# Fitting a minibinder to a BetI-type repressor protein

The target is an Actinomycetes protein containing a BetI-type transcriptional repressor C-terminal domain, and the sequence may cover just one domain: MRFAMQSMLDRVAARLYRRVEELPAMGALPRPRRRQWAADLLSELLPLDDARRGEVIVWLEFTTAARINPVLDDLAQKSAAGTRSLARQLLRGTLRSGLDLNAETERLVALVDGLSINAVLRPELLNADDCVAALHAHLAELESDLDEK

The starting design is a 66-residue minibinder: SEEEDEAKKAQIERLLAKLEKLSKAHGLGGNDKVIEAISYFEMADPDLLDDVIAHLKERIEYLENN

Modelled complex:
Amino acid sequence: MRFAMQSMLDRVAARLYRRVEELPAMGALPRPRRRQWAADLLSELLPLDDARRGEVIVWLEFTTAARINPVLDDLAQKSAAGTRSLARQLLRGTLRSGLDLNAETERLVALVDGLSINAVLRPELLNADDCVAALHAHLAELESDLDEK
Amino acid sequence: SEEEDEAKKAQIERLLAKLEKLSKAHGLGGNDKVIEAISYFEMADPDLLDDVIAHLKERIEYLENN
Repeated sequence: MRFAMQSMLDRVAARLYRRVEELPAMGALPRPRRRQWAADLLSELLPLDDARRGEVIVWLEFTTAARINPVLDDLAQKSAAGTRSLARQLLRGTLRSGLDLNAETERLVALVDGLSINAVLRPELLNADDCVAALHAHLAELESDLDEK
Repeated sequence: SEEEDEAKKAQIERLLAKLEKLSKAHGLGGNDKVIEAISYFEMADPDLLDDVIAHLKERIEYLENN
């Protein structure tokens, strides 16, 4: 169980790293493009294909087991902190005025976790396109009020 | 100003070097490399320099206390 979780976390990190490396070749992005880029990165955490679905299942099983098994708790805590660090980094500098970065970090993590759980456990109610649409809608609400209405 | 921006970039490089050392000492790998890569990408935007500094300091503090 611990090995499978660590292997999954390594694969996810490798995909995130490759996505970020692609961007330096394109130069600095203006703020509206950052939402798309943030959504693309966070999509690596969602069960949008068979491989990512398997990774989310490992995460769910491990997180559940870690609740009652102290041997697993350190890795579960590091995984949770890593997800929050990524979410916080992606939100920092893009939140519109008046929003609390700490609260919005928890909201974004809760959204990603909730989409993942529902898409895995209730695929008949929430498919891959629904996950992507929900993520984009959420991030669009958080961005600067300079976005045109 | 350009001079202030260059000072911030130099501080970010020092913070990234410290993050790398702490990550190796804790046996951590992939997640901190993603943070590093994102920070290098964000450094290209002067409006984000303060945010990059704040994020790196927070991550370093987390690693020092855990």

The binder meets the target with its second and third helices. Helix 2 lies against a largely nonpolar surface formed by target A13, L16, Y17, V20 and W37, and reaches target Q89. Helix 3 follows a more polar stretch that includes target S85, R88 and R92. Between these helices, binder D45 forms a salt bridge with target R34.

All structures here are computed, and every gain or loss in binding is a prediction that no experiment has checked. Each mutant is built on, and compared with, the working design, meaning the best one so far.

## Helix 2 and the turn into helix 3

The first mutant combines A44Y and R59E. Binder A44 only grazes target A28, and binder R59 only grazes target S85. The pair is far inferior by the score, and the prediction no longer places the binder reliably. Tyrosine may be too large here, or the new glutamate may suit its surroundings poorly, but the two effects cannot be separated.

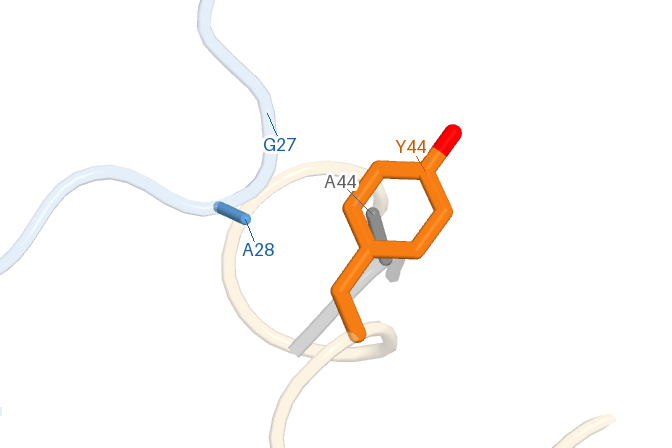
A44Y beside target G27 and A28, with the old side chain gray, the new one orange and the target's residues blue. Each close-up shows one of several predicted models, with close polar atoms joined by dashes; only those that persist from model to model count as bonds in the text.

Next come K33Y and D45W, at a binder lysine that rests on target Y17 and the aspartate paired with target R34. By the score, this mutant is far inferior. Its binding mode is uncertain. Tryptophan cannot keep the salt bridge, a plausible cost, although K33Y may also contribute.

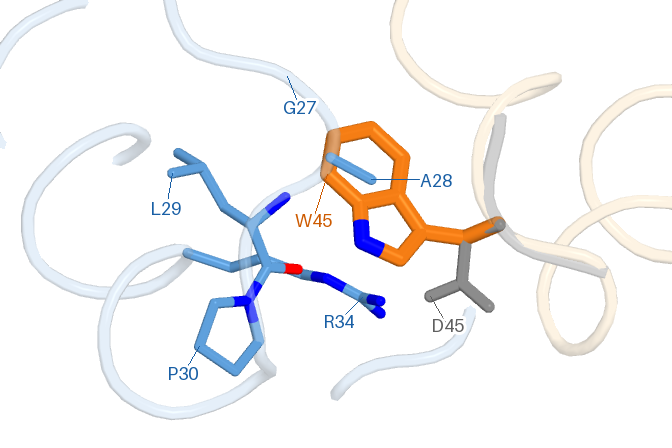
D45W, overlaid on the earlier pose, near target L29, P30 and R34.

L28R, K33N and F41L alter binder residues that lie against target K78, target Y17 and the target's L23, L29 and W37, respectively. The result is far inferior by the score, with no dependable pose. An arginine near a target lysine could be repelled, and the two smaller side chains could cover less surface.

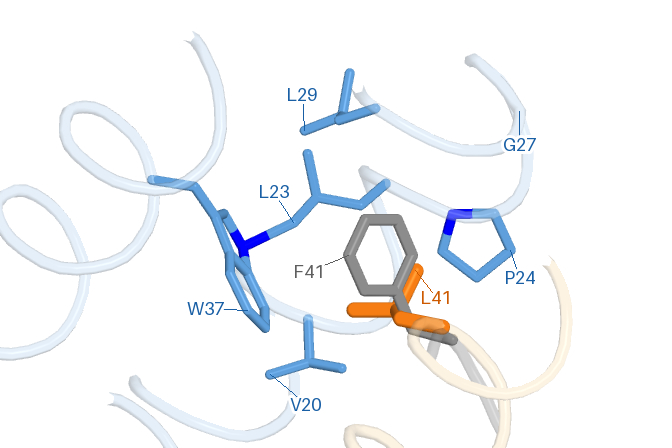
F41L, overlaid on the earlier pose, near target L23, L29 and W37.

D47G removes a binder side chain that just brushes target R31. The score is essentially unchanged, so the working design stays. Glycine makes no lasting target contact, which suggests that the aspartate adds little.

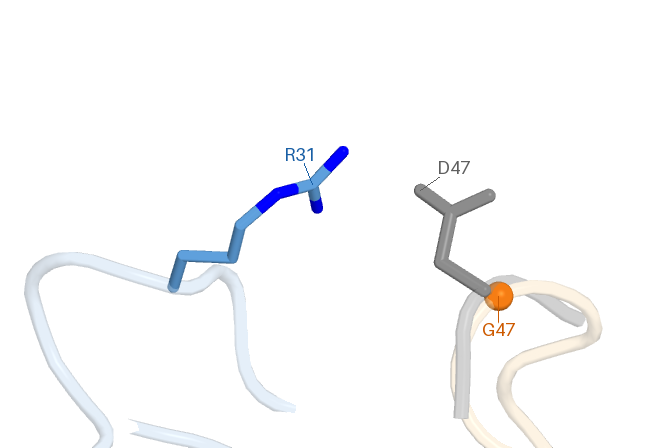
D47G beside target R31.

K33H, L48A and A54V arrive together. Binder K33 leans on target Y17, binder L48 on target R34 and G93, and binder A54 lightly meets target R92. This combination proves far inferior by the score and cannot be positioned with confidence. Shortening the leucine may leave a gap, though none of the replacements is tested alone.

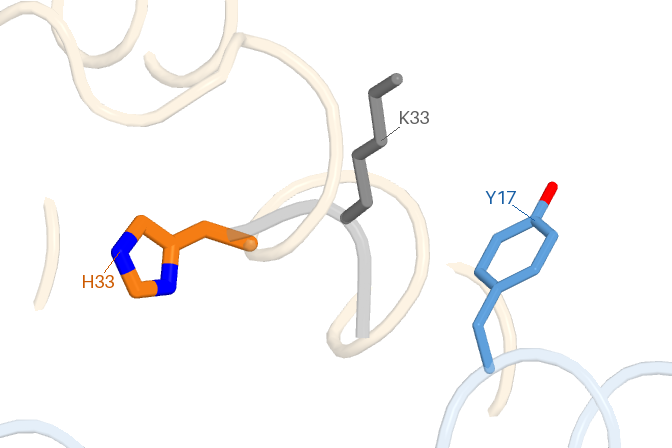
K33H, overlaid on the earlier pose, beside target Y17.

V34Y and F41Y put tyrosines at two nonpolar contacts: binder V34 against target A13, L16 and Y17, and binder F41 against target L23, L29 and W37. The score rates the mutant far inferior, and no reliable complex emerges. One tyrosine adds considerable bulk and the other a hydroxyl, either of which might disturb a close fit.

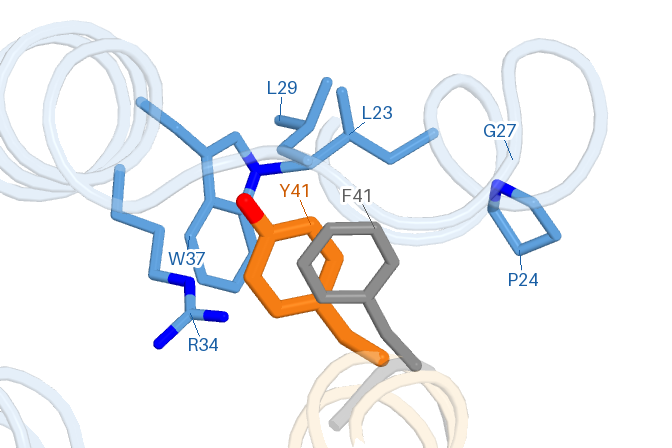
F41Y, overlaid on the earlier pose, near target L23, L29 and W37.

## Along helix 2

In N31E with I35T, the binder's asparagine grazes target A13 and G82, and its isoleucine has a backbone hydrogen bond with target Q89. This mutant is superior by the score and becomes the working design. Binder T35 keeps the bond, and binder E31 now also brushes target K78. A weak charge attraction could help, but such small contact changes do not fully explain the gain.

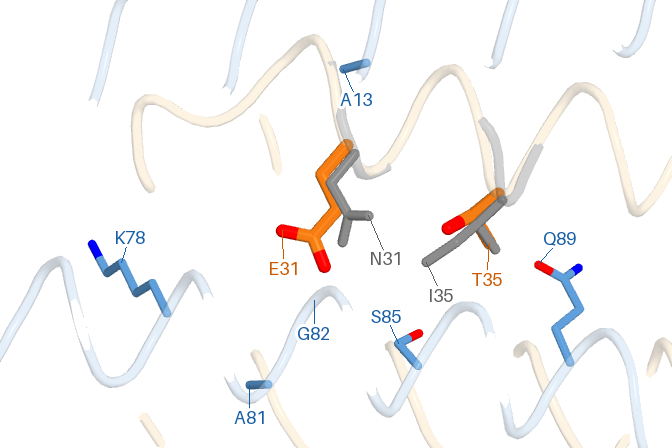
N31E and I35T near target A13, K78, G82 and Q89.

E31N and T35I undo those replacements, at the residues near target K78 and Q89, while E42R changes a binder glutamate that skims target Q89. The mutant is inferior by the score. It adopts a different pose: binder N31 hydrogen-bonds to the backbone of target P24 and M26, binder I35 meets target Y17 and V20, and binder R42 meets target A13 and Y17. Since it differs from the starting design only by E42R, the arginine probably drives this rearrangement.

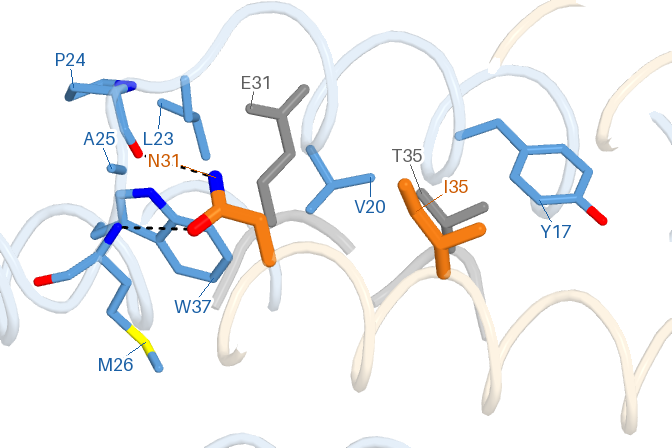
E31N and T35I, with the old binder overlaid on the new pose, near target Y17, V20, P24, M26 and W37.

K33S and V34Y follow. Binder K33 now only skims target Y17, while binder V34 still sits against target A13, L16 and Y17. By the score they are far inferior, and the pose is unresolved. Both mutants carrying V34Y fare badly, which points to crowding without proving it.

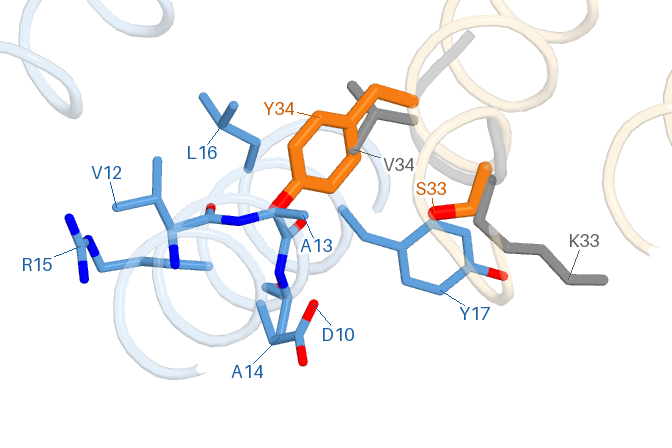
V34Y and K33S, overlaid on the earlier pose, near target A13, L16 and Y17.

## The face of helix 3

T35N, H55N and Y62H change the binder residue bonded to target Q89, the histidine against target S85 and Q89, and the tyrosine on target A81. The trio is far inferior by the score, without a trustworthy pose. Smaller side chains at 55 and 62 may weaken the packing of helix 3.

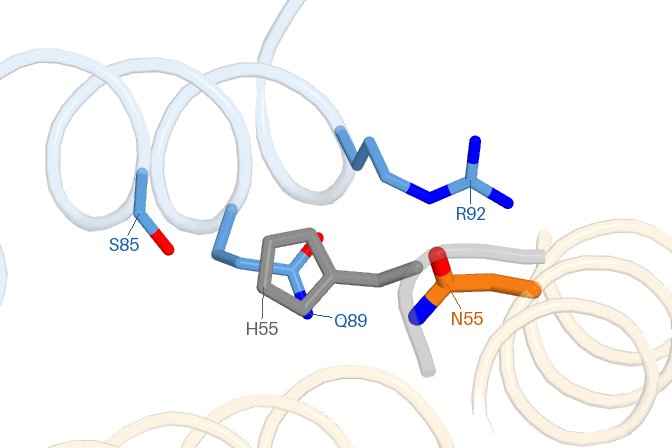
H55N near target S85, Q89 and R92.

Y62L changes only the binder tyrosine that covers target A81. It is far inferior by the score, and the binder's placement becomes doubtful. Here the loss belongs to one replacement. Leucine is hydrophobic too, so the tyrosine's flat ring, reach or hydroxyl seems to matter.

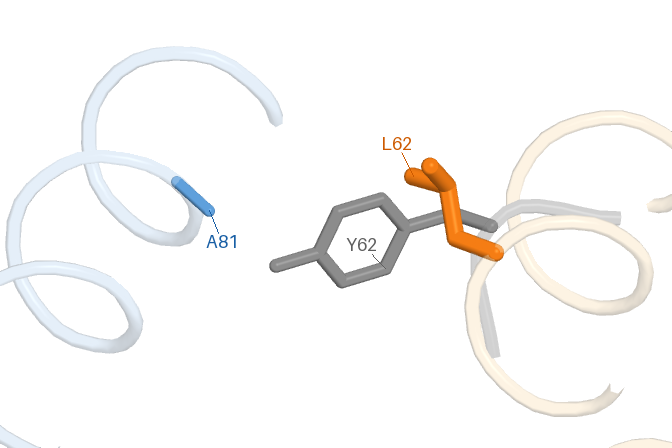
Y62L beside target A81.

## The target loop and neighboring contacts

G30A, F41K and A44S are introduced together. In the working design, binder G30 grazes target A13, binder F41 lies on target P24, M26 and W37, and binder A44 grazes target G27. The score finds this mutant far superior, and all three replacements carry forward.

Binder K41 rests on target V20, E21 and W37, hydrogen-bonds to the backbone of target V20, E21 and L23, and forms a backbone-to-backbone bond with target M26. Binder S44 bonds to the backbone of target M26 and G27, and binder E42 gains contact with target M26. Lysine likely suits this spot because its carbon chain can pack while its amine reaches exposed carbonyls. Binder A30 still barely meets the target but may steady its own helix, so credit remains shared.

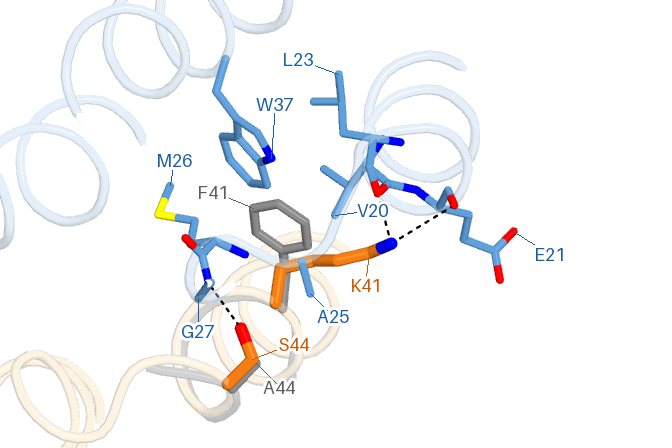
F41K and A44S near target V20, E21, L23, M26, G27 and W37.

V34I adds one carbon to the binder valine against target A13, L16 and Y17. The score is about level, and valine stays. Isoleucine touches the same residues, so the extra carbon apparently fits without adding anything useful.

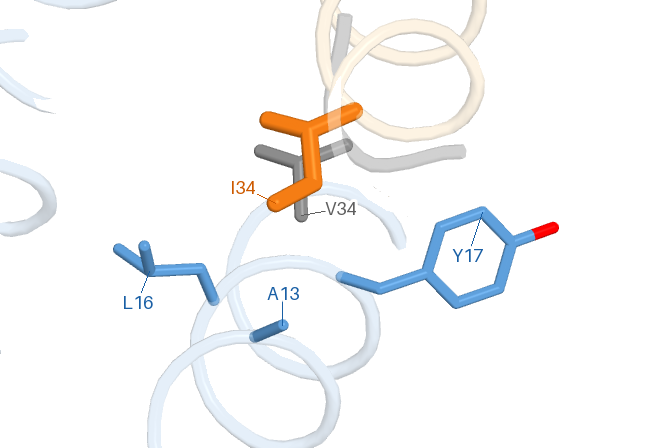
V34I against target A13, L16 and Y17.

V34I returns at that patch with K41E and E58D. Binder K41 holds the target backbone around L23, and binder E58 forms salt bridges with target R88 and R92. This mutant is far inferior by the score and has no credible pose. Because V34I alone is neutral, suspicion falls on the others: glutamate cannot donate lysine's hydrogen bonds, and the shorter aspartate may not reach both arginines.

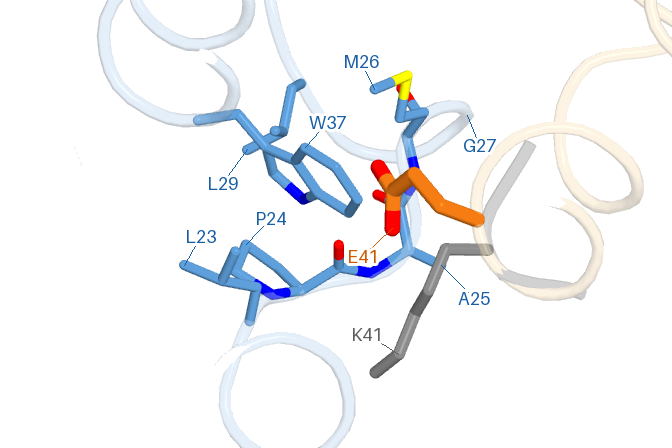
K41E, overlaid on the earlier pose, near target L23, M26 and W37.

A37K, A54E and H55V replace binder residues lying against target Y17 and V20, target R92 and target Q89, respectively. The outcome is far inferior by the score, with the binding mode left unclear. Lysine may not fit in the alanine's space at 37, and valine could lose the histidine's contact.

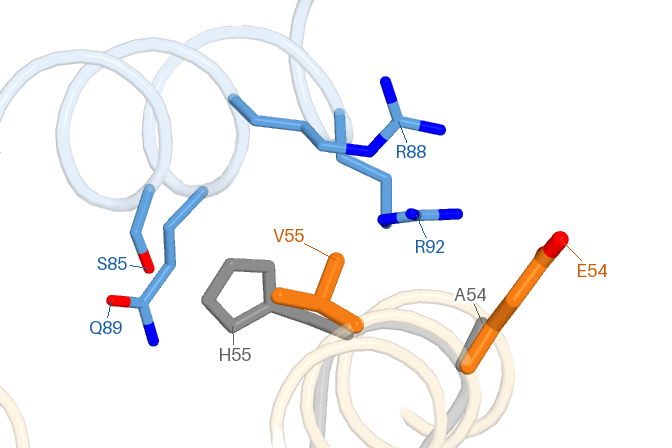
H55V and A54E, overlaid on the earlier pose, near target S85, R88, Q89 and R92.

## The interface rim and the patch around target Q89

E36K reverses the charge of a binder residue with no persistent target contact. The mutant is superior by the score and takes over as the working design. The lysine makes no steady contact either, although binder R59 now settles against target S85. The contacts offer no direct explanation; charge balance within the binder is one possibility.

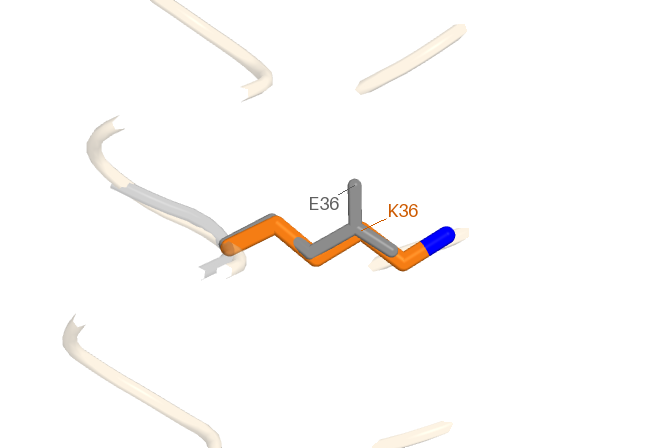
E36K, with no target residue close enough to be drawn.

E2D and D32F change binder residues without steady target contacts, while the accompanying E42M replaces the glutamate on target M26. Superior by the score, this set is carried forward. Binder M42 spans target M26, Q89 and R92, while D2 and F32 stay clear of the target. Binder I38 gains target L90 and binder D45 packs against target R34, although binder K41 loses its packing on target E21. Methionine's flexible nonpolar chain is a likely contributor, but it is not tested alone.

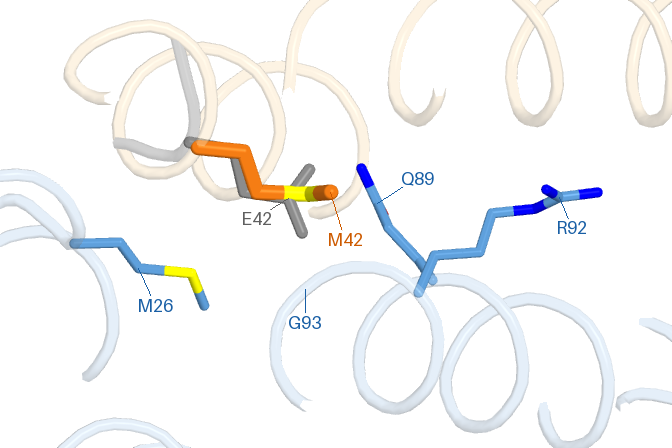
E42M among target M26, Q89, R92 and G93.

A30D, M42D and H55F change the binder alanine near target D10 and A13, that methionine, and the histidine on target S85 and Q89. The score marks this mutant inferior. Binder D30 sits close to the like-charged target D10. Binder D42 forms a salt bridge with target R34, but binder D45 loses its own. Binder F55 adds contact with target R88, while binder Y62 leaves target A81. Repulsion and lost packing probably outweigh the additions.

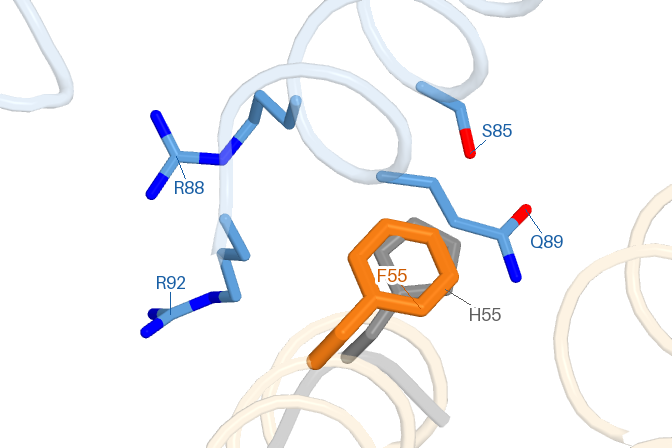
H55F near target S85, R88, Q89 and R92.

V34T puts a hydroxyl into the binder side chain facing target A13, L16 and Y17. The score scarcely moves, and valine is retained. Threonine keeps contact with target L16 and hydrogen-bonds to the backbone of target A13, perhaps compensating for lost nonpolar packing.

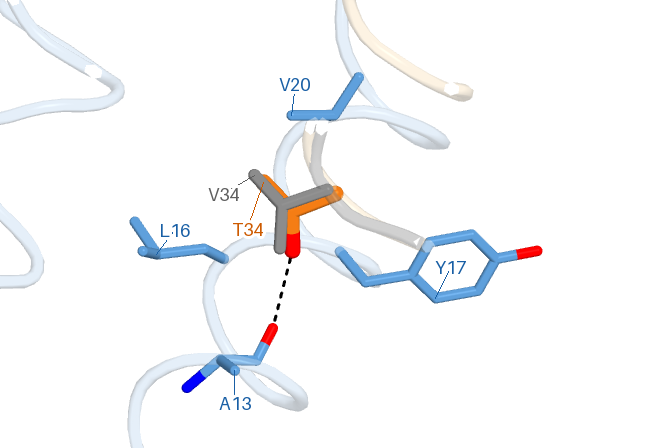
V34T near target A13, L16, Y17 and V20.

## What the target wants from a binder

The best design carries E2D, G30A, N31E, D32F, I35T, E36K, F41K, E42M and A44S. It is far superior to the start by the score, and its predicted interface is confident.

Its sequence is: SDEEDEAKKAQIERLLAKLEKLSKAHGLGAEFKVTKAISYKMMSDPDLLDDVIAHLKERIEYLENN

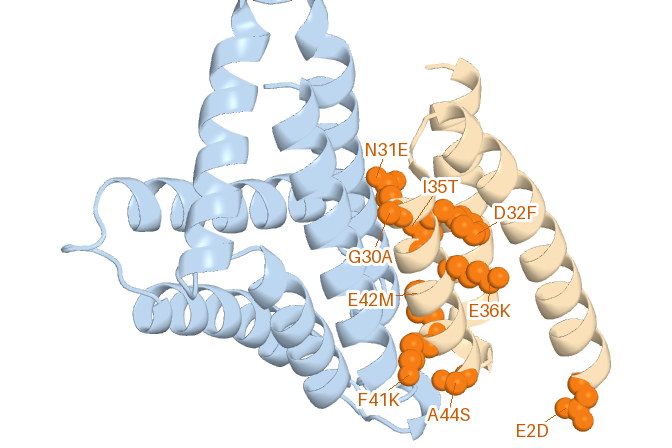
The final complex, with the target pale blue, the binder pale orange and side chains that differ from the start as orange spheres.

On helix 2, the predictions favor compact packing against the target's A13, L16, Y17 and V20. Binder position 34 accepts valine, isoleucine or threonine, beside a small A37, while binder I38 reaches target W37 and L90. At the target's loop, the favored combination is binder K41 and S44, which hydrogen-bond to the backbone, with nonpolar M42 alongside. Binder T35 and S39 bond to target Q89.

Beyond that helix, the predictions favor keeping acidic binder D45 and E58 opposite target R34, R88 and R92, with L48 and H55 for packing and tyrosine at 62 over target A81.

The clearest replacement to avoid is Y62L. Evidence from combined replacements also argues against bulky residues at binder positions 34, 37, 44 and 45, acidic ones at 30 and 41, arginine at 42, and shorter side chains at 48, 55 and 58.